Side-chain swaps in a minibinder against UPF0102 protein E7000_07820

A phenylalanine on an exposed beta strand sits in the middle of the binding site on the target, UPF0102 protein E7000_07820 from Actinomycetota. Every structure and every effect on binding described here is computed, not measured.

Target sequence: MSIEIKISEDCAKRKSEERSDHVDLGTRGENAACDFLIAHGMDILERNWRCPAGEVDIIAKSPGALHFVEVKTRRGTGSGFPEEAVDSRKRHRYECIAEYYLRDYETTDIAVRFDVVAIVVTAPDRGFLRFEPNAFYVGC

Starting binder, 67 residues: EEIEEFYIKLYLRKKAKTKEEFKEYLLNDYVEEGGNTFYYFFNFGDNESSVNYFWDMYKEAVKEAKQ

In silico complex, binder last:
Amino acid sequence: MSIEIKISEDCAKRKSEERSDHVDLGTRGENAACDFLIAHGMDILERNWRCPAGEVDIIAKSPGALHFVEVKTRRGTGSGFPEEAVDSRKRHRYECIAEYYLRDYETTDIAVRFDVVAIVVTAPDRGFLRFEPNAFYVGC
Amino acid sequence: EEIEEFYIKLYLRKKAKTKEEFKEYLLNDYVEEGGNTFYYFFNFGDNESSVNYFWDMYKEAVKEAKQ
Repeated sequence: MSIEIKISEDCAKRKSEERSDHVDLGTRGENAACDFLIAHGMDILERNWRCPAGEVDIIAKSPGALHFVEVKTRRGTGSGFPEEAVDSRKRHRYECIAEYYLRDYETTDIAVRFDVVAIVVTAPDRGFLRFEPNAFYVGC
Repeated sequence: EEIEEFYIKLYLRKKAKTKEEFKEYLLNDYVEEGGNTFYYFFNFGDNESSVNYFWDMYKEAVKEAKQ
């Protein structure tokens, strides 16, 4: 049984490294965000969900609401949590993303929320998180 | 470091009097501010070293709050 060996033989072609599946900063932030959302009583429905309108980092569900969550992550060498205003183009994109997701959703009476999780990684294995539910509002 | 001090100062609201109380709040709780913002410490590594580090920071914050 030697099935796994075939993948590693392409290594020389790619020069070297693919072998490492190391977790980057953004993935660490998303993992921390998911852990927090679960501890805060939400079910994680999707991660890095894509549709023609774009991509959202996390889709989660709480009683009576769907949450479309943006995760912003940085290292702790600066001050404060990552902050960026959500401009009108980004709001529109999230509205369209929500509409695409809801096409296949089973219930039609659920609130839609747009949340932000800001994360500062201060050491390889630890950091701090700020959760802002309803960071911006959408009319429906 | 500055964000660490900001975060640890939020724990003054928990009024921990011992390191063990502080450890419980840091590792197993979160801090709510303004009714709508939540702050959470996450740690996938060694808890004891993180607790020791932040406990020293917390004690300094308590002194500063007393002025």

That phenylalanine is the target's F128. The binder's second strand pairs with the strand carrying it, through backbone hydrogen bonds to target G127, L129 and F131. The binder's first helix covers target F81 and V120, and its third helix lies by target R126. Each mutant is made from the running best, initially the starting binder, and compared with it.

F54E, in the binder's third helix, ranks far worse. The original ring rests against target R126 and F128, and with glutamate the binder has no reliable predicted placement. A charge is probably a poor substitute for nonpolar cover over F128, even with an arginine nearby.

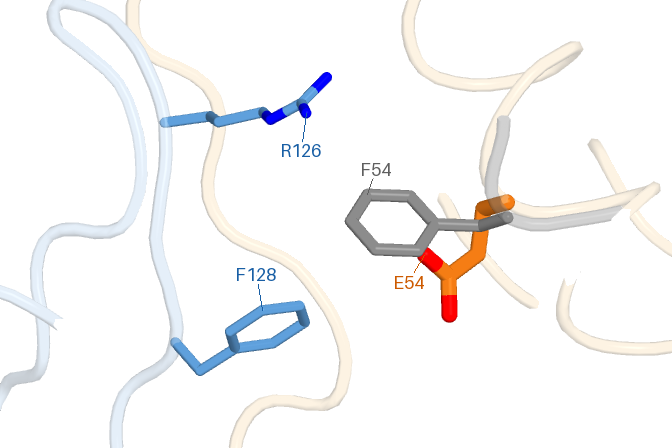
F54E, laid onto the earlier pose, with the old side chain in gray, the new one in orange and target R126 and F128 in blue. These views use one predicted model apiece and draw its polar contacts as dashes; only those that persist from model to model count as bonds in the text.

Y53Q, one position earlier, ranks about the same. Tyrosine leans on target R126, whereas glutamine hydrogen-bonds to it, apparently an even trade. The swap is not kept.

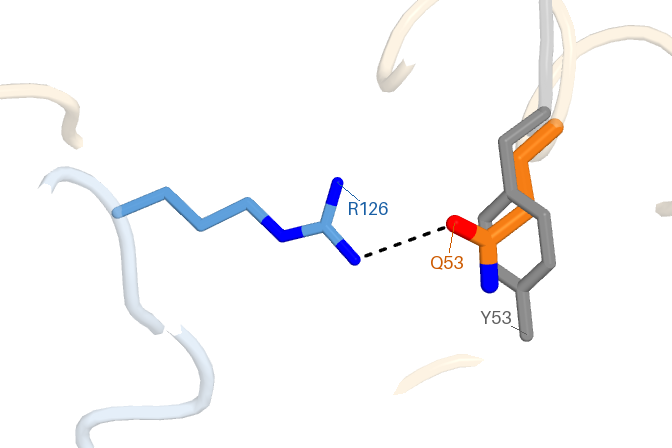
Y53Q beside target R126, with the old binder laid onto the new pose.

Y40K, in the second strand, comes out ahead in the prediction and becomes the running best. Lysine retains the tyrosine's contacts with target F36 and L129, including the backbone bond to L129. Binder Y30 and F38 now reach target F36, and binder F44 meets target R28. The slimmer, more flexible side chain may let these rings settle against the target's helix.

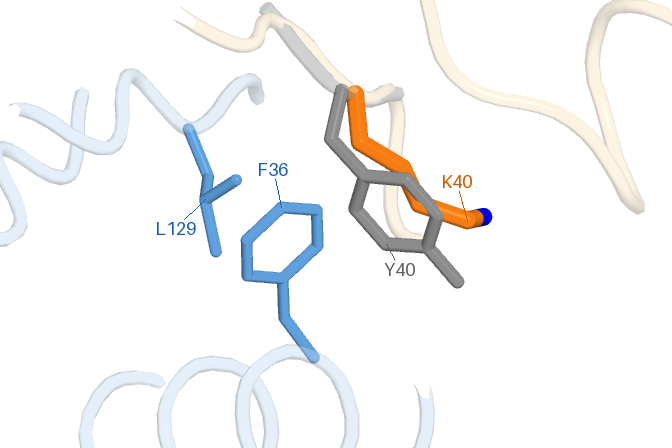
Y40K with target F36 and L129.

E2A+N36S+F42M ranks worse. In the first helix, alanine gives up the contact with target G78, while serine in the loop brushes target F131 and P133 as asparagine does. Methionine keeps the strand's contacts around target A32 and I119, but binder S50 loses its hydrogen bond to target R126. No single swap can be blamed.

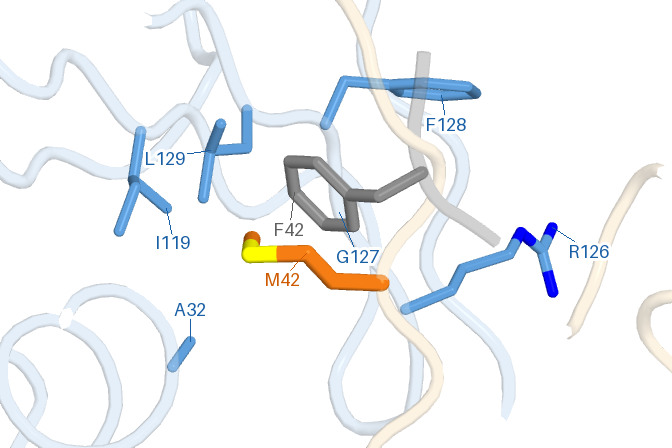
F42M among target A32, I119 and R126 through L129.

Y39L+K40E+G45I falls far behind in the prediction, with no dependable bound arrangement. In the running best, binder Y39 lies against target R130, K40 against target F36 and L129, and the backbone of loop residue G45 bonds to target D125. The lost ring, the reversed charge or a stiffer loop could each contribute.

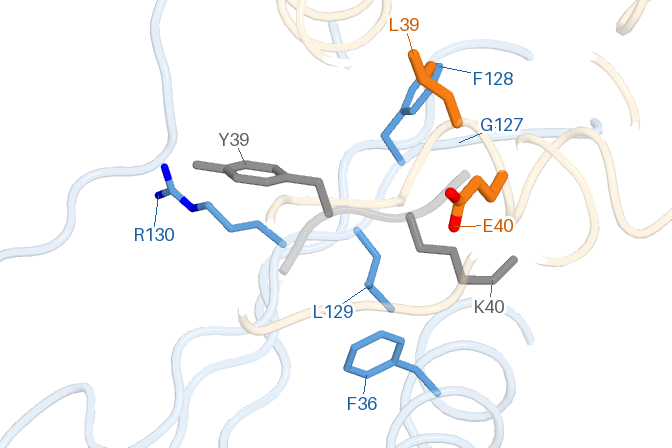
K40E and Y39L, laid onto the earlier pose, with target F36 and G127 through R130.

F41Y+D46M+Y53W ranks far worse. Tyrosine preserves the strand's contacts with target R126 and F128, but methionine and tryptophan lose their predecessors' faint contacts with target D125 and R126. The backbone bond from binder G45 to D125 also goes, suggesting a shifted loop, though the responsible swap is unclear.

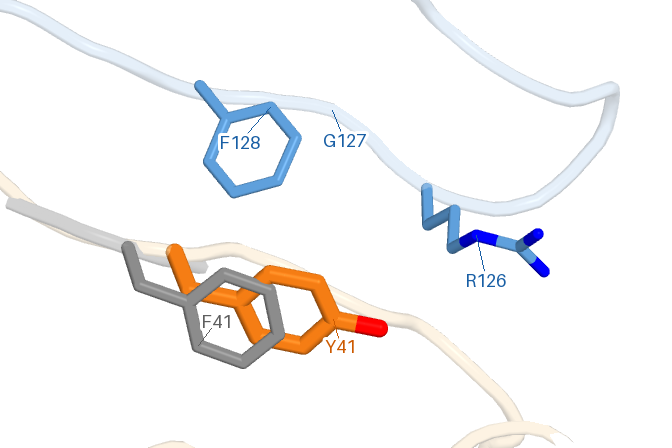
F41Y with target R126, G127 and F128.

With N36Y, in the loop before the second strand, the binder comes out far behind in the prediction. Both side chains only graze target F131 and P133, with tyrosine also skimming E132. Beyond the strand's other end, binder G45 loses its bond to target D125. The local contacts do not explain so large a drop.

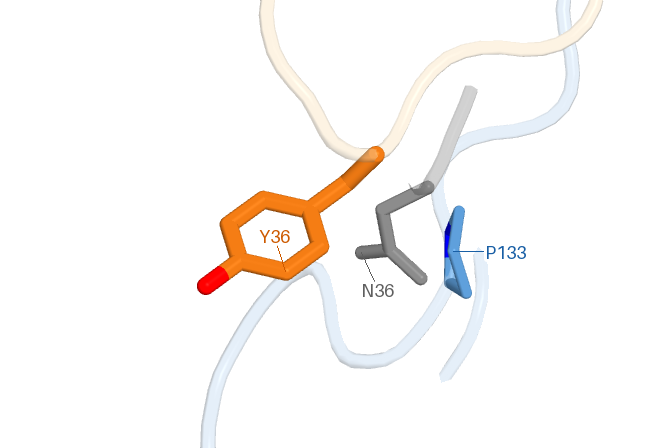
N36Y near target P133.

I3A+Y7M+Y53R ranks worse. In the first helix, isoleucine fits against target F81 and V120, while alanine scarcely reaches V120. Methionine keeps target F128 but exchanges L129 for F81, and arginine puts a positive charge beside target R126. Binder E4 gains a salt bridge to R126, and binder G45 loses its backbone bond. Thinner nonpolar cover and charge repulsion are both plausible costs.

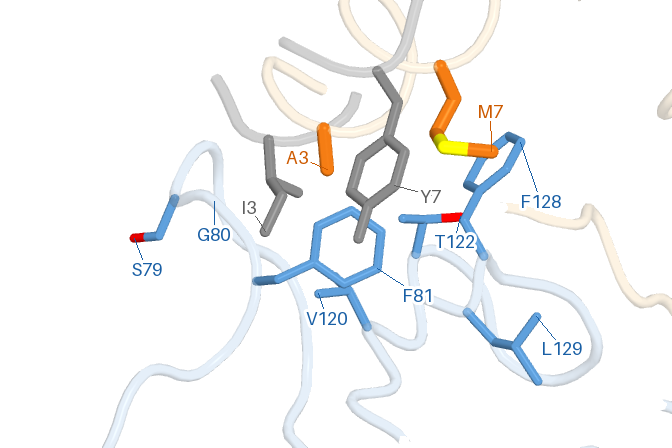
I3A and Y7M with target residues including F81, V120, F128 and L129.

N36E leaves the ranking essentially unchanged and is not carried forward. Glutamate lightly touches the same target residues as tyrosine does, F131, E132 and P133. This peripheral position seems to accept a charge more readily than a bulky ring.

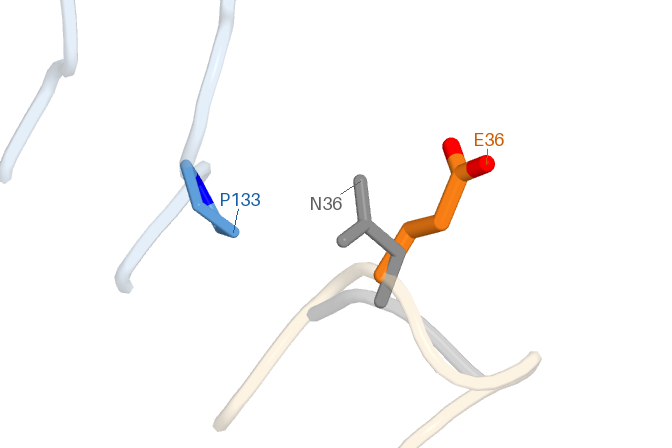
N36E near target P133.

Y39V, in the second strand, comes out behind in the prediction. Valine still contacts target R130 and adds F128, and binder E4 and E33 form salt bridges with target R126 and R130, respectively. However, binder F38 leaves target P133, and binder G45 and S50 lose their hydrogen bonds to the target. The small branched residue may seat the strand differently, at a cost the salt bridges do not repay.

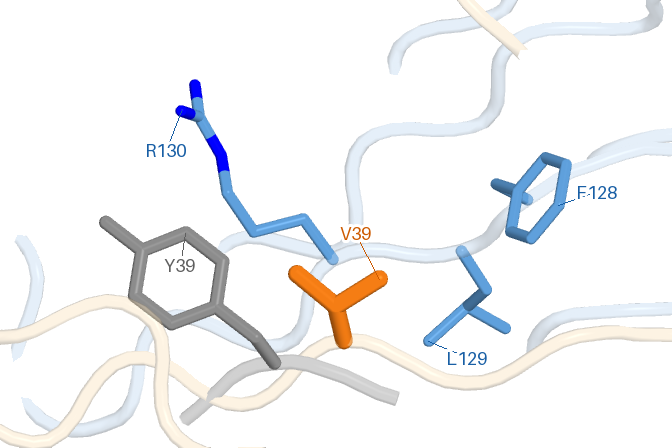
Y39V with target F128, L129 and R130.

F41V+G45R+D46L ranks far worse, and the binder can no longer be placed with confidence. Before the swaps, binder F41 covers target R126 and F128, while G45 bonds to target D125 and D46 brushes it. Shrinking the ring and replacing a flexible loop glycine are both likely liabilities, but their effects cannot be separated.

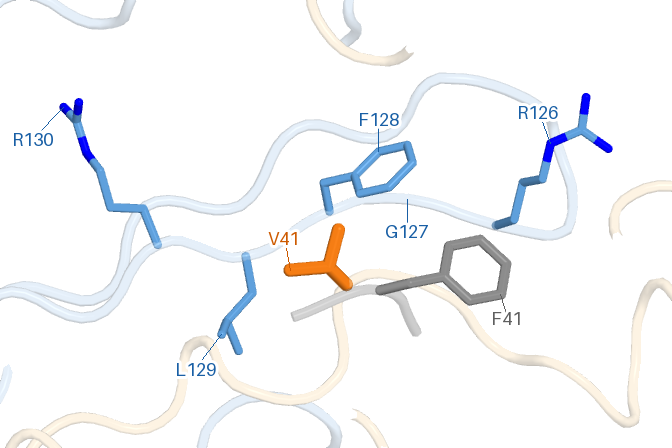
F41V, laid onto the earlier pose, with target R126 through R130.

T37E, at the start of the second strand, ranks worse. Threonine rests on target R130, whereas glutamate ends up near target E132. Repulsion between the two acids is the likely penalty.

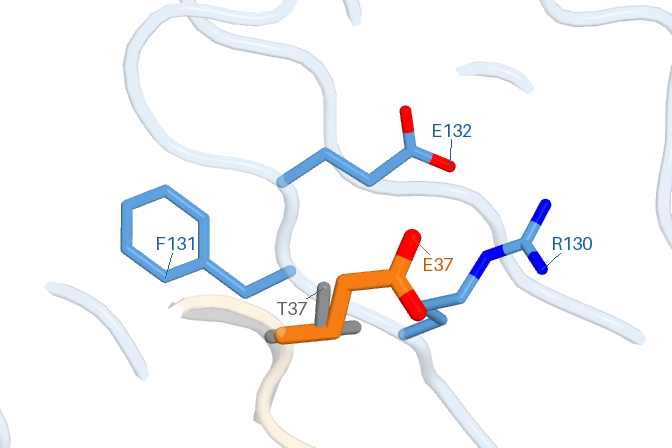
T37E with target R130, F131 and E132.

Y7R puts the binder far behind in the prediction. The first-helix tyrosine lies over target F128 and L129, and arginine yields no trustworthy model of the complex. This nonpolar patch probably suits a ring much better than a charge that must shed water to sit there.

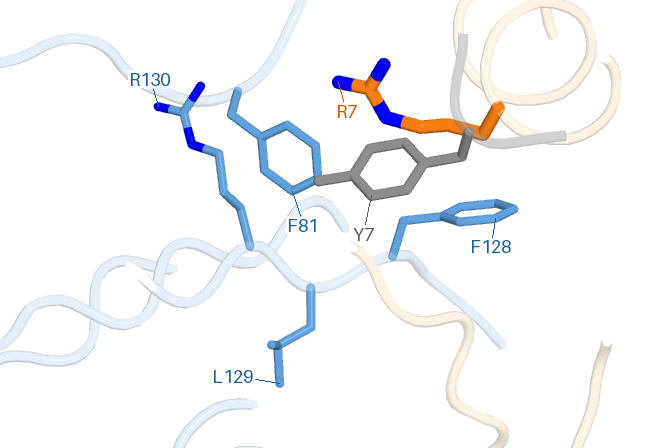
Y7R with target F81, F128, L129 and R130.

F42I+N43T+S50A ranks far better, and all three swaps enter the running best. Isoleucine lets go of target A32 but keeps I119, F128, L129 and the backbone bond to G127. Threonine touches target R126 more lightly than asparagine does. In the third helix, serine's hydrogen bond to R126 gives way to alanine nestling against target D125, with a backbone hydrogen bond to it. Binder I3, Y30 and F44 gain contacts with target F128, H40 and V121, respectively, while binder E4 leaves target T122 and F41 leaves R126. The two beta-branched residues may steady the strand, and alanine may let the helix sit closer, but the credit belongs to the set.

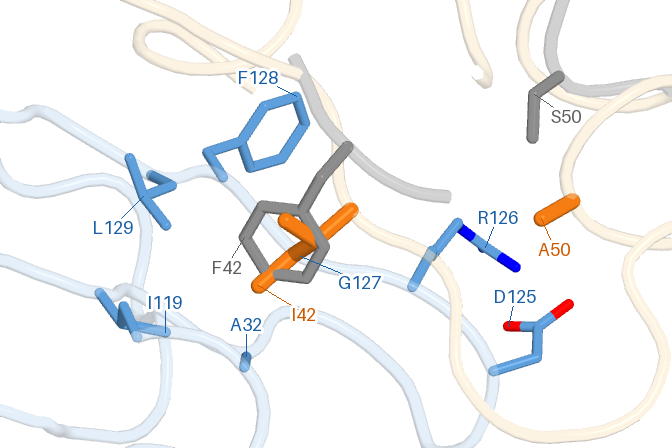
F42I and S50A with target A32, I119 and D125 through L129.

E4G, in the first helix, comes out about level in the prediction and is not kept. Glutamate lies against target F128, which glycine hardly reaches, so this particular contact appears to add little.

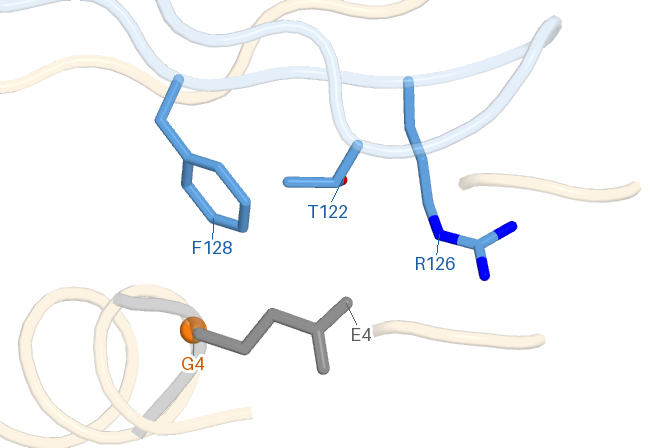
E4G with target T122, R126 and F128.

F41M+F44Y+A50D ranks far worse. Methionine still meets target F128, although binder I42 no longer does. In the loop, tyrosine retains only a contact with target D125, losing the backbone bond to it and the phenylalanine's contacts with target R28, V121 and R126. Aspartate forms a salt bridge with R126 but sits close to the negative D125, whose hydrogen bond with binder S49 is replaced by one with N47. A displaced loop and repulsion between acids may both matter.

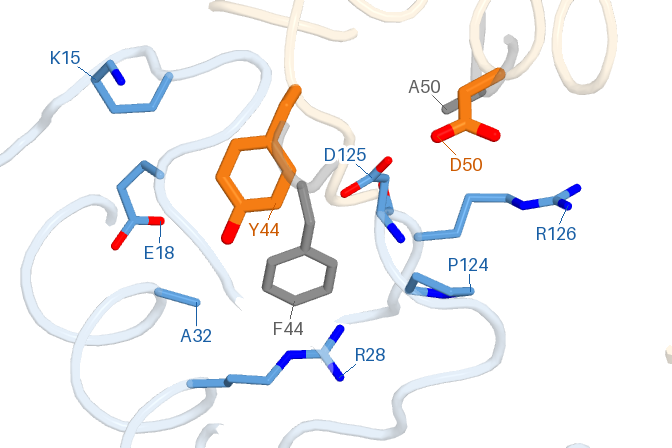
F44Y and A50D with target residues including R28, P124, D125 and R126.

The best design overall carries Y40K+F42I+N43T+S50A. It ranks far better than the starting binder, and its interface is predicted with confidence.

Final sequence: EEIEEFYIKLYLRKKAKTKEEFKEYLLNDYVEEGGNTFYKFITFGDNESAVNYFWDMYKEAVKEAKQ

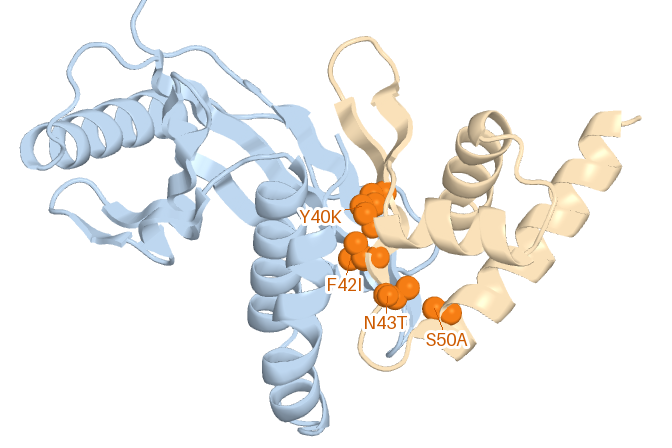
The final complex, with the target in pale blue, the binder in pale orange and the side chains that differ from the start as orange spheres.

The predictions favor a binder that extends the target's sheet, with binder F38, K40, I42 and F44 making backbone bonds to target F131, L129, G127 and D125, respectively. Around target F128 they favor nonpolar cover, most clearly the rings of binder Y7 and F54, joined by I3, F41 and I42. Along the binder's strand, threonine at 37 and tyrosine at 39 suit target R130, and lysine is preferred to tyrosine at 40, beside target F36. Beta-branched residues at binder 42 and 43 with alanine at 50 are favored as a combination. Binder positions 4 and 53 allow some latitude.

The predictions argue against replacing the rings at binder 7 and 54 with charges, placing an acid near target E132, putting a bulky ring at binder 36, or shrinking binder Y39. Mutants that alter binder F41 or the loop from 44 to 46 also rank far worse, although each carries several swaps, so those positions call for caution without individual blame.